User: The target is a UPF0033 domain-containing protein from Sulfuracidifex.

Target sequence: MRSEVNLVGLCCSVPQLIVYSKVKKMKDNDVLEVVVERGSSQEQDVVMVIKKFGIDLVYSDEGDLRRYVIELPKARPRGLP

Starting nanobody, numbered sequentially: EVQLVESGGGLVQPGGSLRLSCAASGGTISDLLVGWFRQAPGKEREFVAAIDERNGWRAYADSVKGRFTISADNSKNTAYLQMNSLKPEDTAVYYCAKVEGDKISDWGQGTLVTVSS

Folding the sequences together gives this model.
């Protein structure tokens, strides 16, 4: 399933919580797109979560915005229930 | 369904400490992503801290980093928020809740923390 979450305008570690929670629930065929302002605290939060799960950083720029594309490796073990 | 009950609020002087508890029933605390939130009078509810005990993940709002510590005790099925170096700005009703994706649910009734001289 493909879904999108827009974190623009959020602060104070809320983006980290949202992204962590959504990635934790992802299944092998899921795609999560995360929109942040380039260079923002939202972006920093997203990168921390992606690295926590061992996911490669994949993104594209859309002006002042950056869109991260998160997919789980199908063969890779995960520390998720 | 999971129920979360907050406790441990009270009146404390600036610089003091307080530990809040979030007791779970109908589910196991280590299977949950538990968040603490707070709402000061006239303000919107804001994020304070979260824990995913099973995966060893914790996050804190910038305003509380270094002062607050979130933890869980699986034997008591309870999450804790240790609040040190309390300031008047920390005065609020504190809530715990379950976080699933972008949904925050199963809110407790809240526990009042007042920091005043």
């Amino acid at each position: 399933m493909r879904s999108e979450v827009n974190l623009v305008g959020l602060c104070c570690s809320v983006p980290q919580l949202i992204v962590y929670s959504k990635v934790k629930k992802m299944k092998d065929n899921d795609v999560l797109e995360v929109v942040v302002e380039r260079g923002s605290s939202q972006e920093q939060d997203v990168v921390m979560v992606i690295k926590k799960f061992g996911i490669d950083l994949v993104y594209s720029d859309e002006g002042d915005l950056r869109r991260y594309v998160i997919e789980l490796p199908k063969a890779r073990p995960r520390g998720l229930p | 369904e999971v129920q979360l009950v907050e406790s441990g609020g009270g009146l404390v002087q600036p610089g003091g400490s307080l530990r809040l508890s979030c007791a779970a029933s109908g589910g196991t605390i280590s299977d949950l992503l538990v968040g603490w939130f707070r709402q000061a009078p006239g303000k919107e509810r804001e994020f304070v801290a979260a824990i995913d005990e099973r995966n060893g993940w914790r996050a804190y709002a910038d305003s509380v980093k270094g002062r607050f510590t979130i933890s869980a005790d699986n034997s008591k099925n309870t999450a804790y928020l240790q609040m040190n170096s309390l300031k008047p700005e920390d005065t609020a009703v504190y809530y715990c809740a379950k976080v699933e994706g972008d949904k925050i649910s199963d809110w407790g009734q809240g526990t009042l923390v007042t920091v005043s001289s």

Model: All structures and outcomes here come from computed predictions, with nothing measured experimentally.

User: Do the nanobody replacements Ala59Val and Glu100Asp weaken or strengthen binding?

Model: They strengthen predicted binding, and this becomes the working design. In CDR2, Val59 packs against target Gln16, which alanine only grazed. In CDR3, Asp100 forms a salt bridge with target Lys25, which glutamate hardly reached. Either could explain the gain.

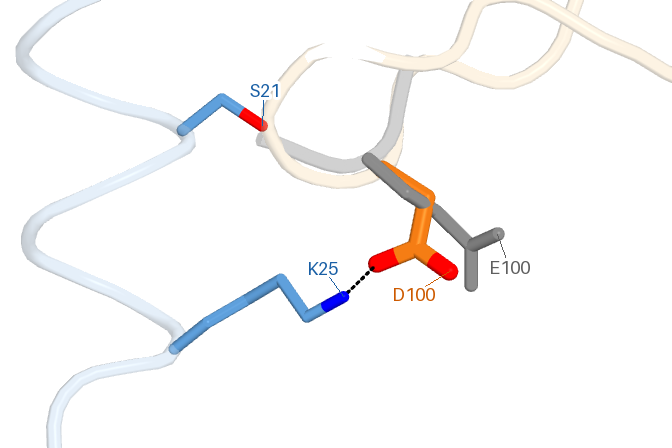
Glu100Asp near target Ser21 and Lys25, with the old side chain gray, the new orange and target residues blue. The close-ups each come from a single predicted structure, whose polar contacts are dashed; some don't hold up in repeat predictions, and the text doesn't count them.

User: Evaluate Ala50Ile with Gly101Leu: better, worse or equivalent?

Model: A far worse predicted binder, with no reliable pose. Ala50 in CDR2 brushed target Leu17, and the Gly101 backbone in CDR3 hydrogen-bonded to target Ser21. Either larger side chain may crowd the interface.

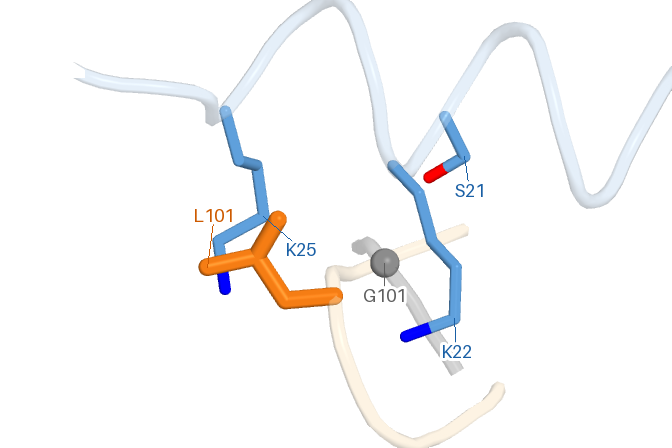
Gly101Leu overlaid on the earlier pose, beside target Ser21, Lys22 and Lys25.

User: Is Leu33Ala with Trp57Asn affinity-enhancing, affinity-reducing or neutral?

Model: Strongly affinity-reducing in the prediction, which finds no convincing complex. Leu33 in CDR1 lay against target Leu17, Tyr20 and Ser21, while Trp57 in CDR2 covered target Gln16, Leu17, Tyr20 and Lys52. Shrinking both probably strips away too much nonpolar packing.

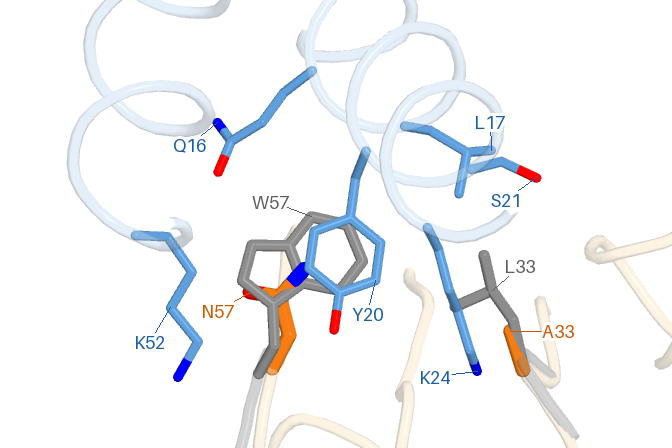
Leu33Ala and Trp57Asn overlaid on the earlier pose, around target Leu17 and Tyr20.

User: Tell me what Val99Lys and Asp102His do to affinity.

Model: They lower predicted affinity sharply, leaving the pose uncertain. In CDR3, Val99 packed on target Leu17 and Asp102 paired with target Lys22. Placing a charge beside leucine and removing a salt-bridging acid could both hurt.

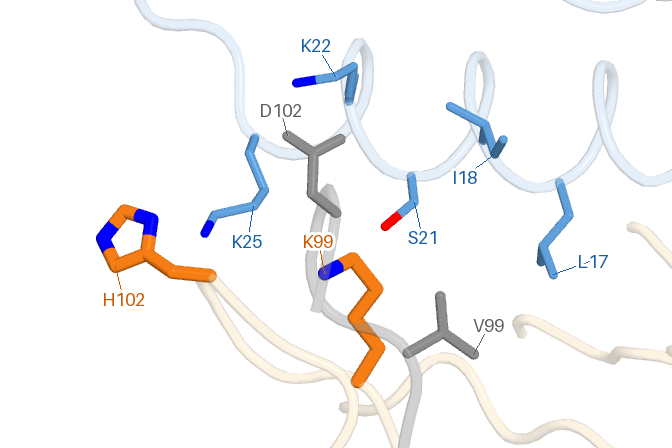
Val99Lys and Asp102His overlaid on the earlier pose, near target Leu17 and Lys22.

User: Do Leu33Gln and Gly101Asp strengthen or weaken binding?

Model: They greatly weaken predicted binding, and no dependable pose emerges. Polar glutamine may be a poor substitute for leucine against target Leu17 and Tyr20, while aspartate could disturb the backbone bond to target Ser21.

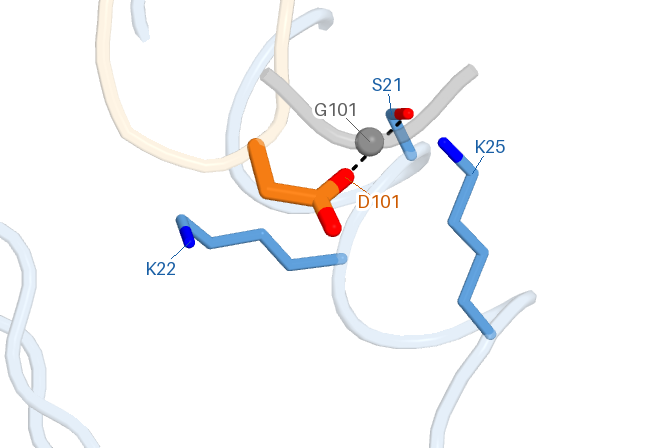
Gly101Asp beside target Ser21, Lys22 and Lys25.

User: How do Gly56Arg and Gly101Asp compare with the working design?

Model: They give a worse predicted binder. Arg56 in CDR2 only skims target Lys52, as glycine did. Asp101 loses the bond to target Ser21 and merely brushes it, Lys22 and Lys25, forming no salt bridge. A pose survives here, suggesting that Leu33Gln contributed to the previous round's larger loss.

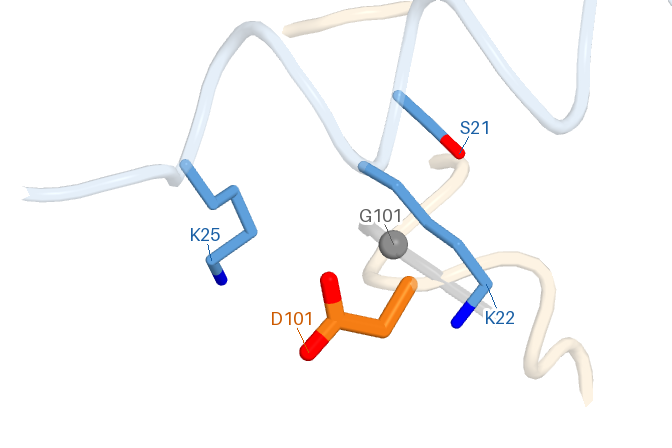
Gly101Asp with target Ser21, Lys22 and Lys25.

User: Classify Asn55Phe with Trp57Phe.

Model: Predicted to be affinity-reducing. In CDR2, Phe55 keeps the backbone bond to target Lys52 and packs on target Lys24 and Gly79, but loses asparagine's hydrogen bond to target Tyr20. Phe57 retains tryptophan's packing partners, and Val59 gains contact with target Leu17. The lost bond or the smaller ring at 57 may outweigh the added packing.

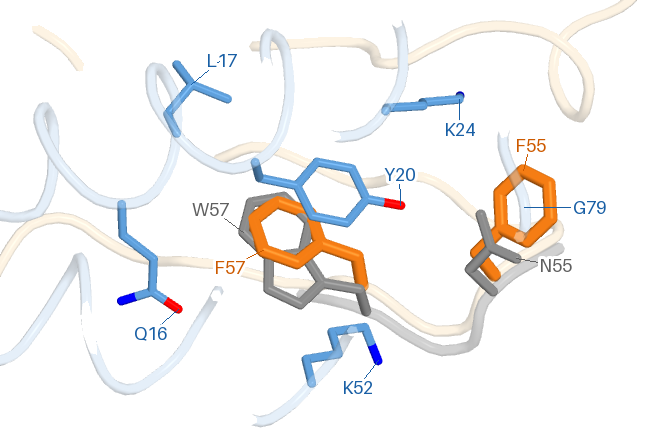
Asn55Phe and Trp57Phe among target Gln16, Leu17, Tyr20, Lys24, Lys52 and Gly79.

User: What do Glu53Asp and Val59Ala do to affinity?

Model: They lower predicted affinity. Neither acid at CDR2 position 53 holds a steady target contact. Ala59 gives up most of the packing on target Gln16, and framework Phe47 loses contact with target Val14, so reduced packing is the likelier cause.

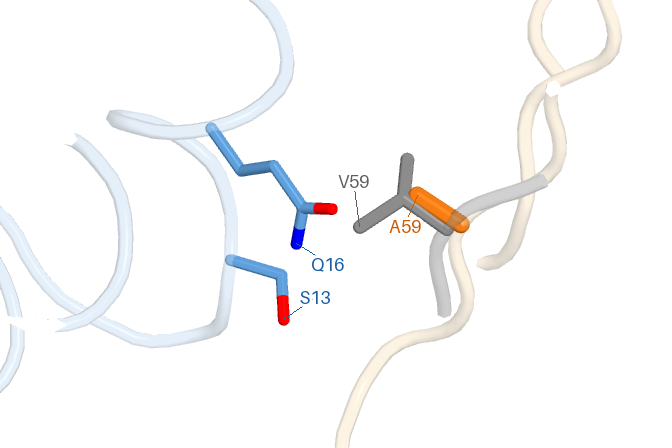
Val59Ala near target Ser13 and Gln16.

User: Is binding weaker or stronger with Val59Tyr and Asp102Phe?

Model: Much weaker, as modelled, with no trustworthy pose. Tyrosine may be too large for valine's place against target Gln16, and phenylalanine cannot keep the salt bridge to target Lys22. Their effects cannot be separated.

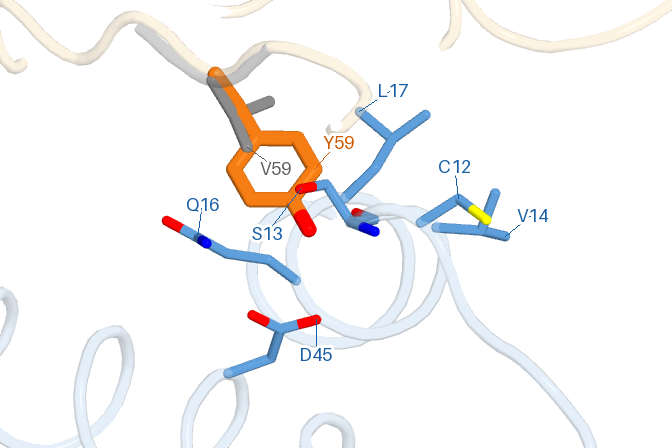
Val59Tyr overlaid on the earlier pose, near target Ser13, Gln16 and Leu17.

User: Evaluate Asn55Phe with Trp57Val.

Model: A far worse predicted binder, lacking a reliable pose. The earlier Phe55 variant kept its pose with phenylalanine at 57, so valine makes the difference between them. It is probably too small to span target Gln16, Leu17, Tyr20 and Lys52 as a ring does.

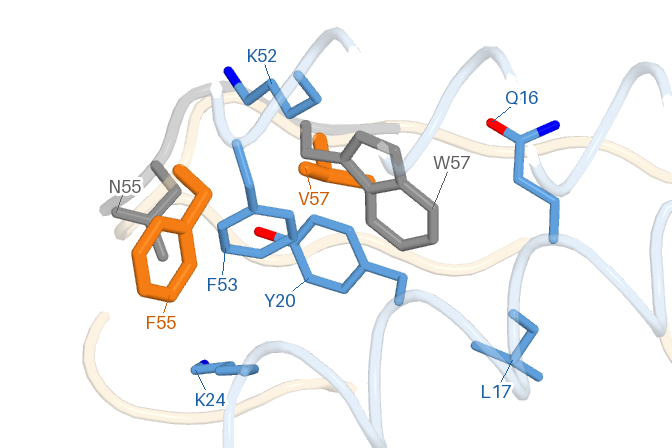
Asn55Phe and Trp57Val overlaid on the earlier pose, near target Leu17, Tyr20 and Lys52.

User: How would you classify Val59Ala with Ser105Thr?

Model: Affinity-reducing, by prediction. CDR3 position 105 has no stable target contact with either residue, while Ala59 again scarcely reaches target Gln16. Both rounds restoring alanine fall behind, which suggests that valine's packing matters.

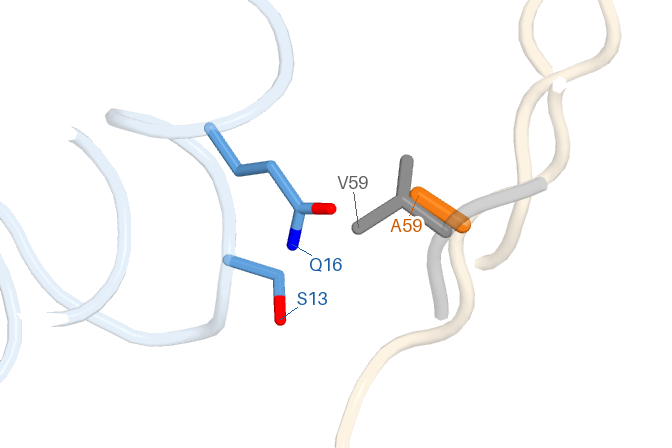
Val59Ala beside target Ser13 and Gln16.

User: Tell me how Asn55Leu and Trp57Thr affect affinity.

Model: They lower predicted affinity steeply, and the complex cannot be placed confidently. Leucine's side chain cannot hydrogen-bond to target Tyr20 as asparagine did, and threonine lacks tryptophan's broad face for covering target Leu17 and Tyr20. Either loss could contribute.

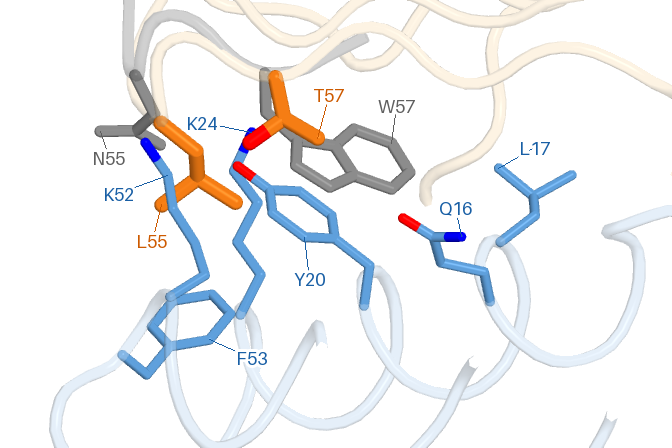
Asn55Leu and Trp57Thr overlaid on the earlier pose, around target Leu17, Tyr20 and Lys52.

User: Do Leu33Ile and Ser105Thr weaken or strengthen binding?

Model: They strengthen predicted binding, and both enter the working design. Ile33 keeps the packing on target Tyr20 and Ser21 but trades target Leu17 for Lys24, and Trp57 gains a hydrogen bond to target Gln16. Thr105 still makes no steady contact, so isoleucine's different branching is the likelier cause, though it is not tested alone.

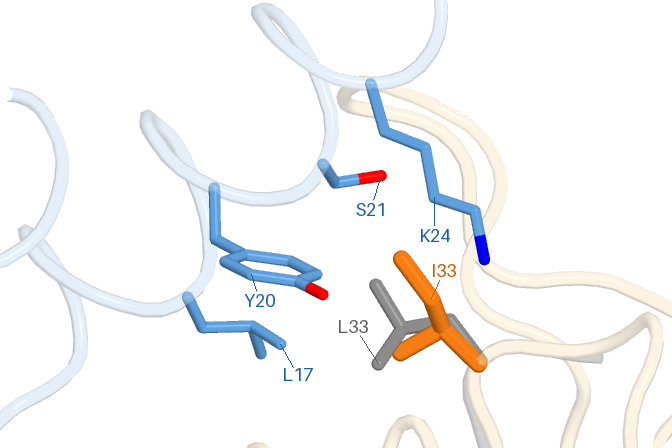
Leu33Ile among target Leu17, Tyr20, Ser21 and Lys24.

User: Do Asn55Tyr and Trp57Tyr make a better, worse or equivalent binder?

Model: A worse one, computationally. Tyr55 packs on target Lys24 and Gly79 but loses the hydrogen bonds to target Tyr20 and Lys52. Tyr57 keeps the bond to target Gln16, while its packing shifts from target Leu17 to Lys52. Ala50 gains contact with target Leu17, and Ile33 loses target Lys24. Again, new packing apparently fails to repay lost hydrogen bonds.

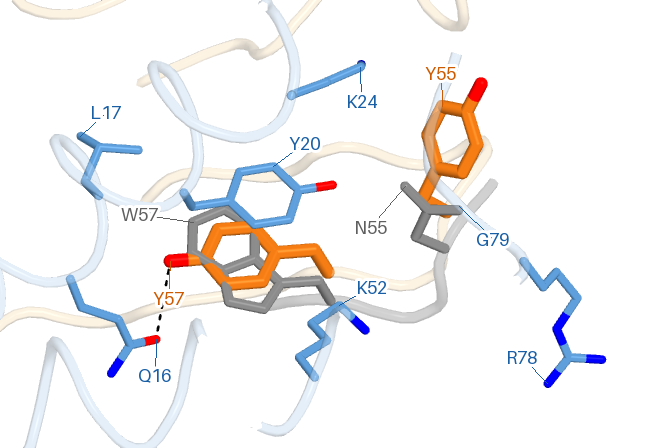
Asn55Tyr and Trp57Tyr among target Gln16, Leu17, Tyr20, Lys24, Lys52 and Gly79.

User: Classify Glu53Asp with Arg54Gly.

Model: Affinity-enhancing in the prediction, so both join the working design. Neither CDR2 position touches the target steadily before or after, so contacts do not explain the gain. Glycine might ease the loop's turn, but that is speculation.

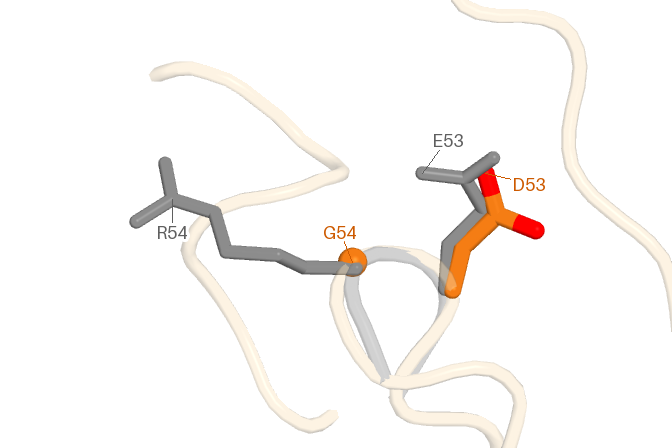
Glu53Asp and Arg54Gly, with no target residue close enough to be drawn.

User: What happens to affinity with Asp52Arg and Gly101Ala?

Model: Predicted affinity falls drastically, with no credible pose. The nanobody's Asp52, in CDR2, hydrogen-bonded to target Tyr20 and formed a salt bridge with target Lys24, which arginine would probably repel. Alanine may also disturb the close backbone approach to target Ser21.

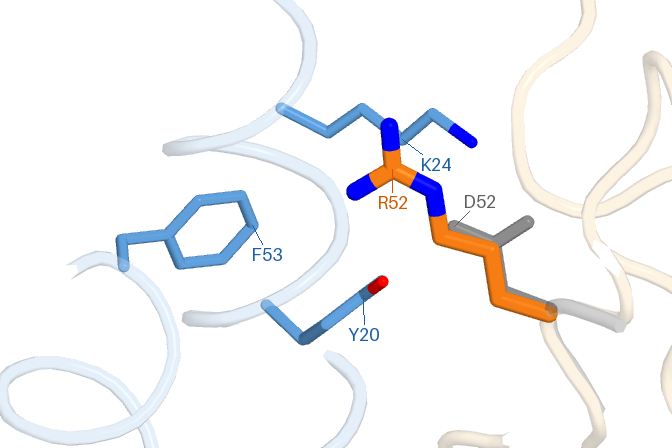
Asp52Arg overlaid on the earlier pose, near target Tyr20, Lys24 and Phe53.

User: Which design is best overall?

Model: The working design carrying Leu33Ile, Glu53Asp, Arg54Gly, Ala59Val, Glu100Asp and Ser105Thr. It is predicted to bind far better than the start, with a confidently modelled interface.

Its sequence: EVQLVESGGGLVQPGGSLRLSCAASGGTISDLIVGWFRQAPGKEREFVAAIDDGNGWRVYADSVKGRFTISADNSKNTAYLQMNSLKPEDTAVYYCAKVDGDKITDWGQGTLVTVSS

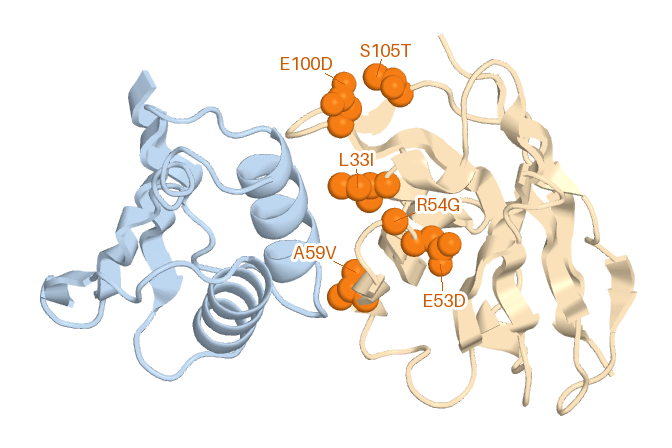
The whole final complex, with the target pale blue, the nanobody pale orange and side chains differing from the start as orange spheres.

User: What does this target want from a binder?

Model: The predictions favor nonpolar cover over the target helix bearing Gln16, Leu17, Tyr20 and Ser21. The nanobody supplies a broad ring with Trp57, branched side chains with Ile33, Val59 and Val99, and framework packing with Phe47.

Around that patch, they favor acids facing lysines: nanobody Asp52, Asp100 and Asp102 pair with target Lys24, Lys25 and Lys22, respectively. Small, polar Asn55 hydrogen-bonds to target Tyr20 and Lys52, while the backbones of Tyr60 and Gly101 bond to target Ser13 and Ser21.

They disfavor shrinking 57, small or polar residues at 33, alanine or tyrosine at 59, bulky replacements at 55, any tested side chain at 101, positive charge at 52 or 99, and losing the acid at 102. Because the replacements come in pairs, these individual preferences remain inferences.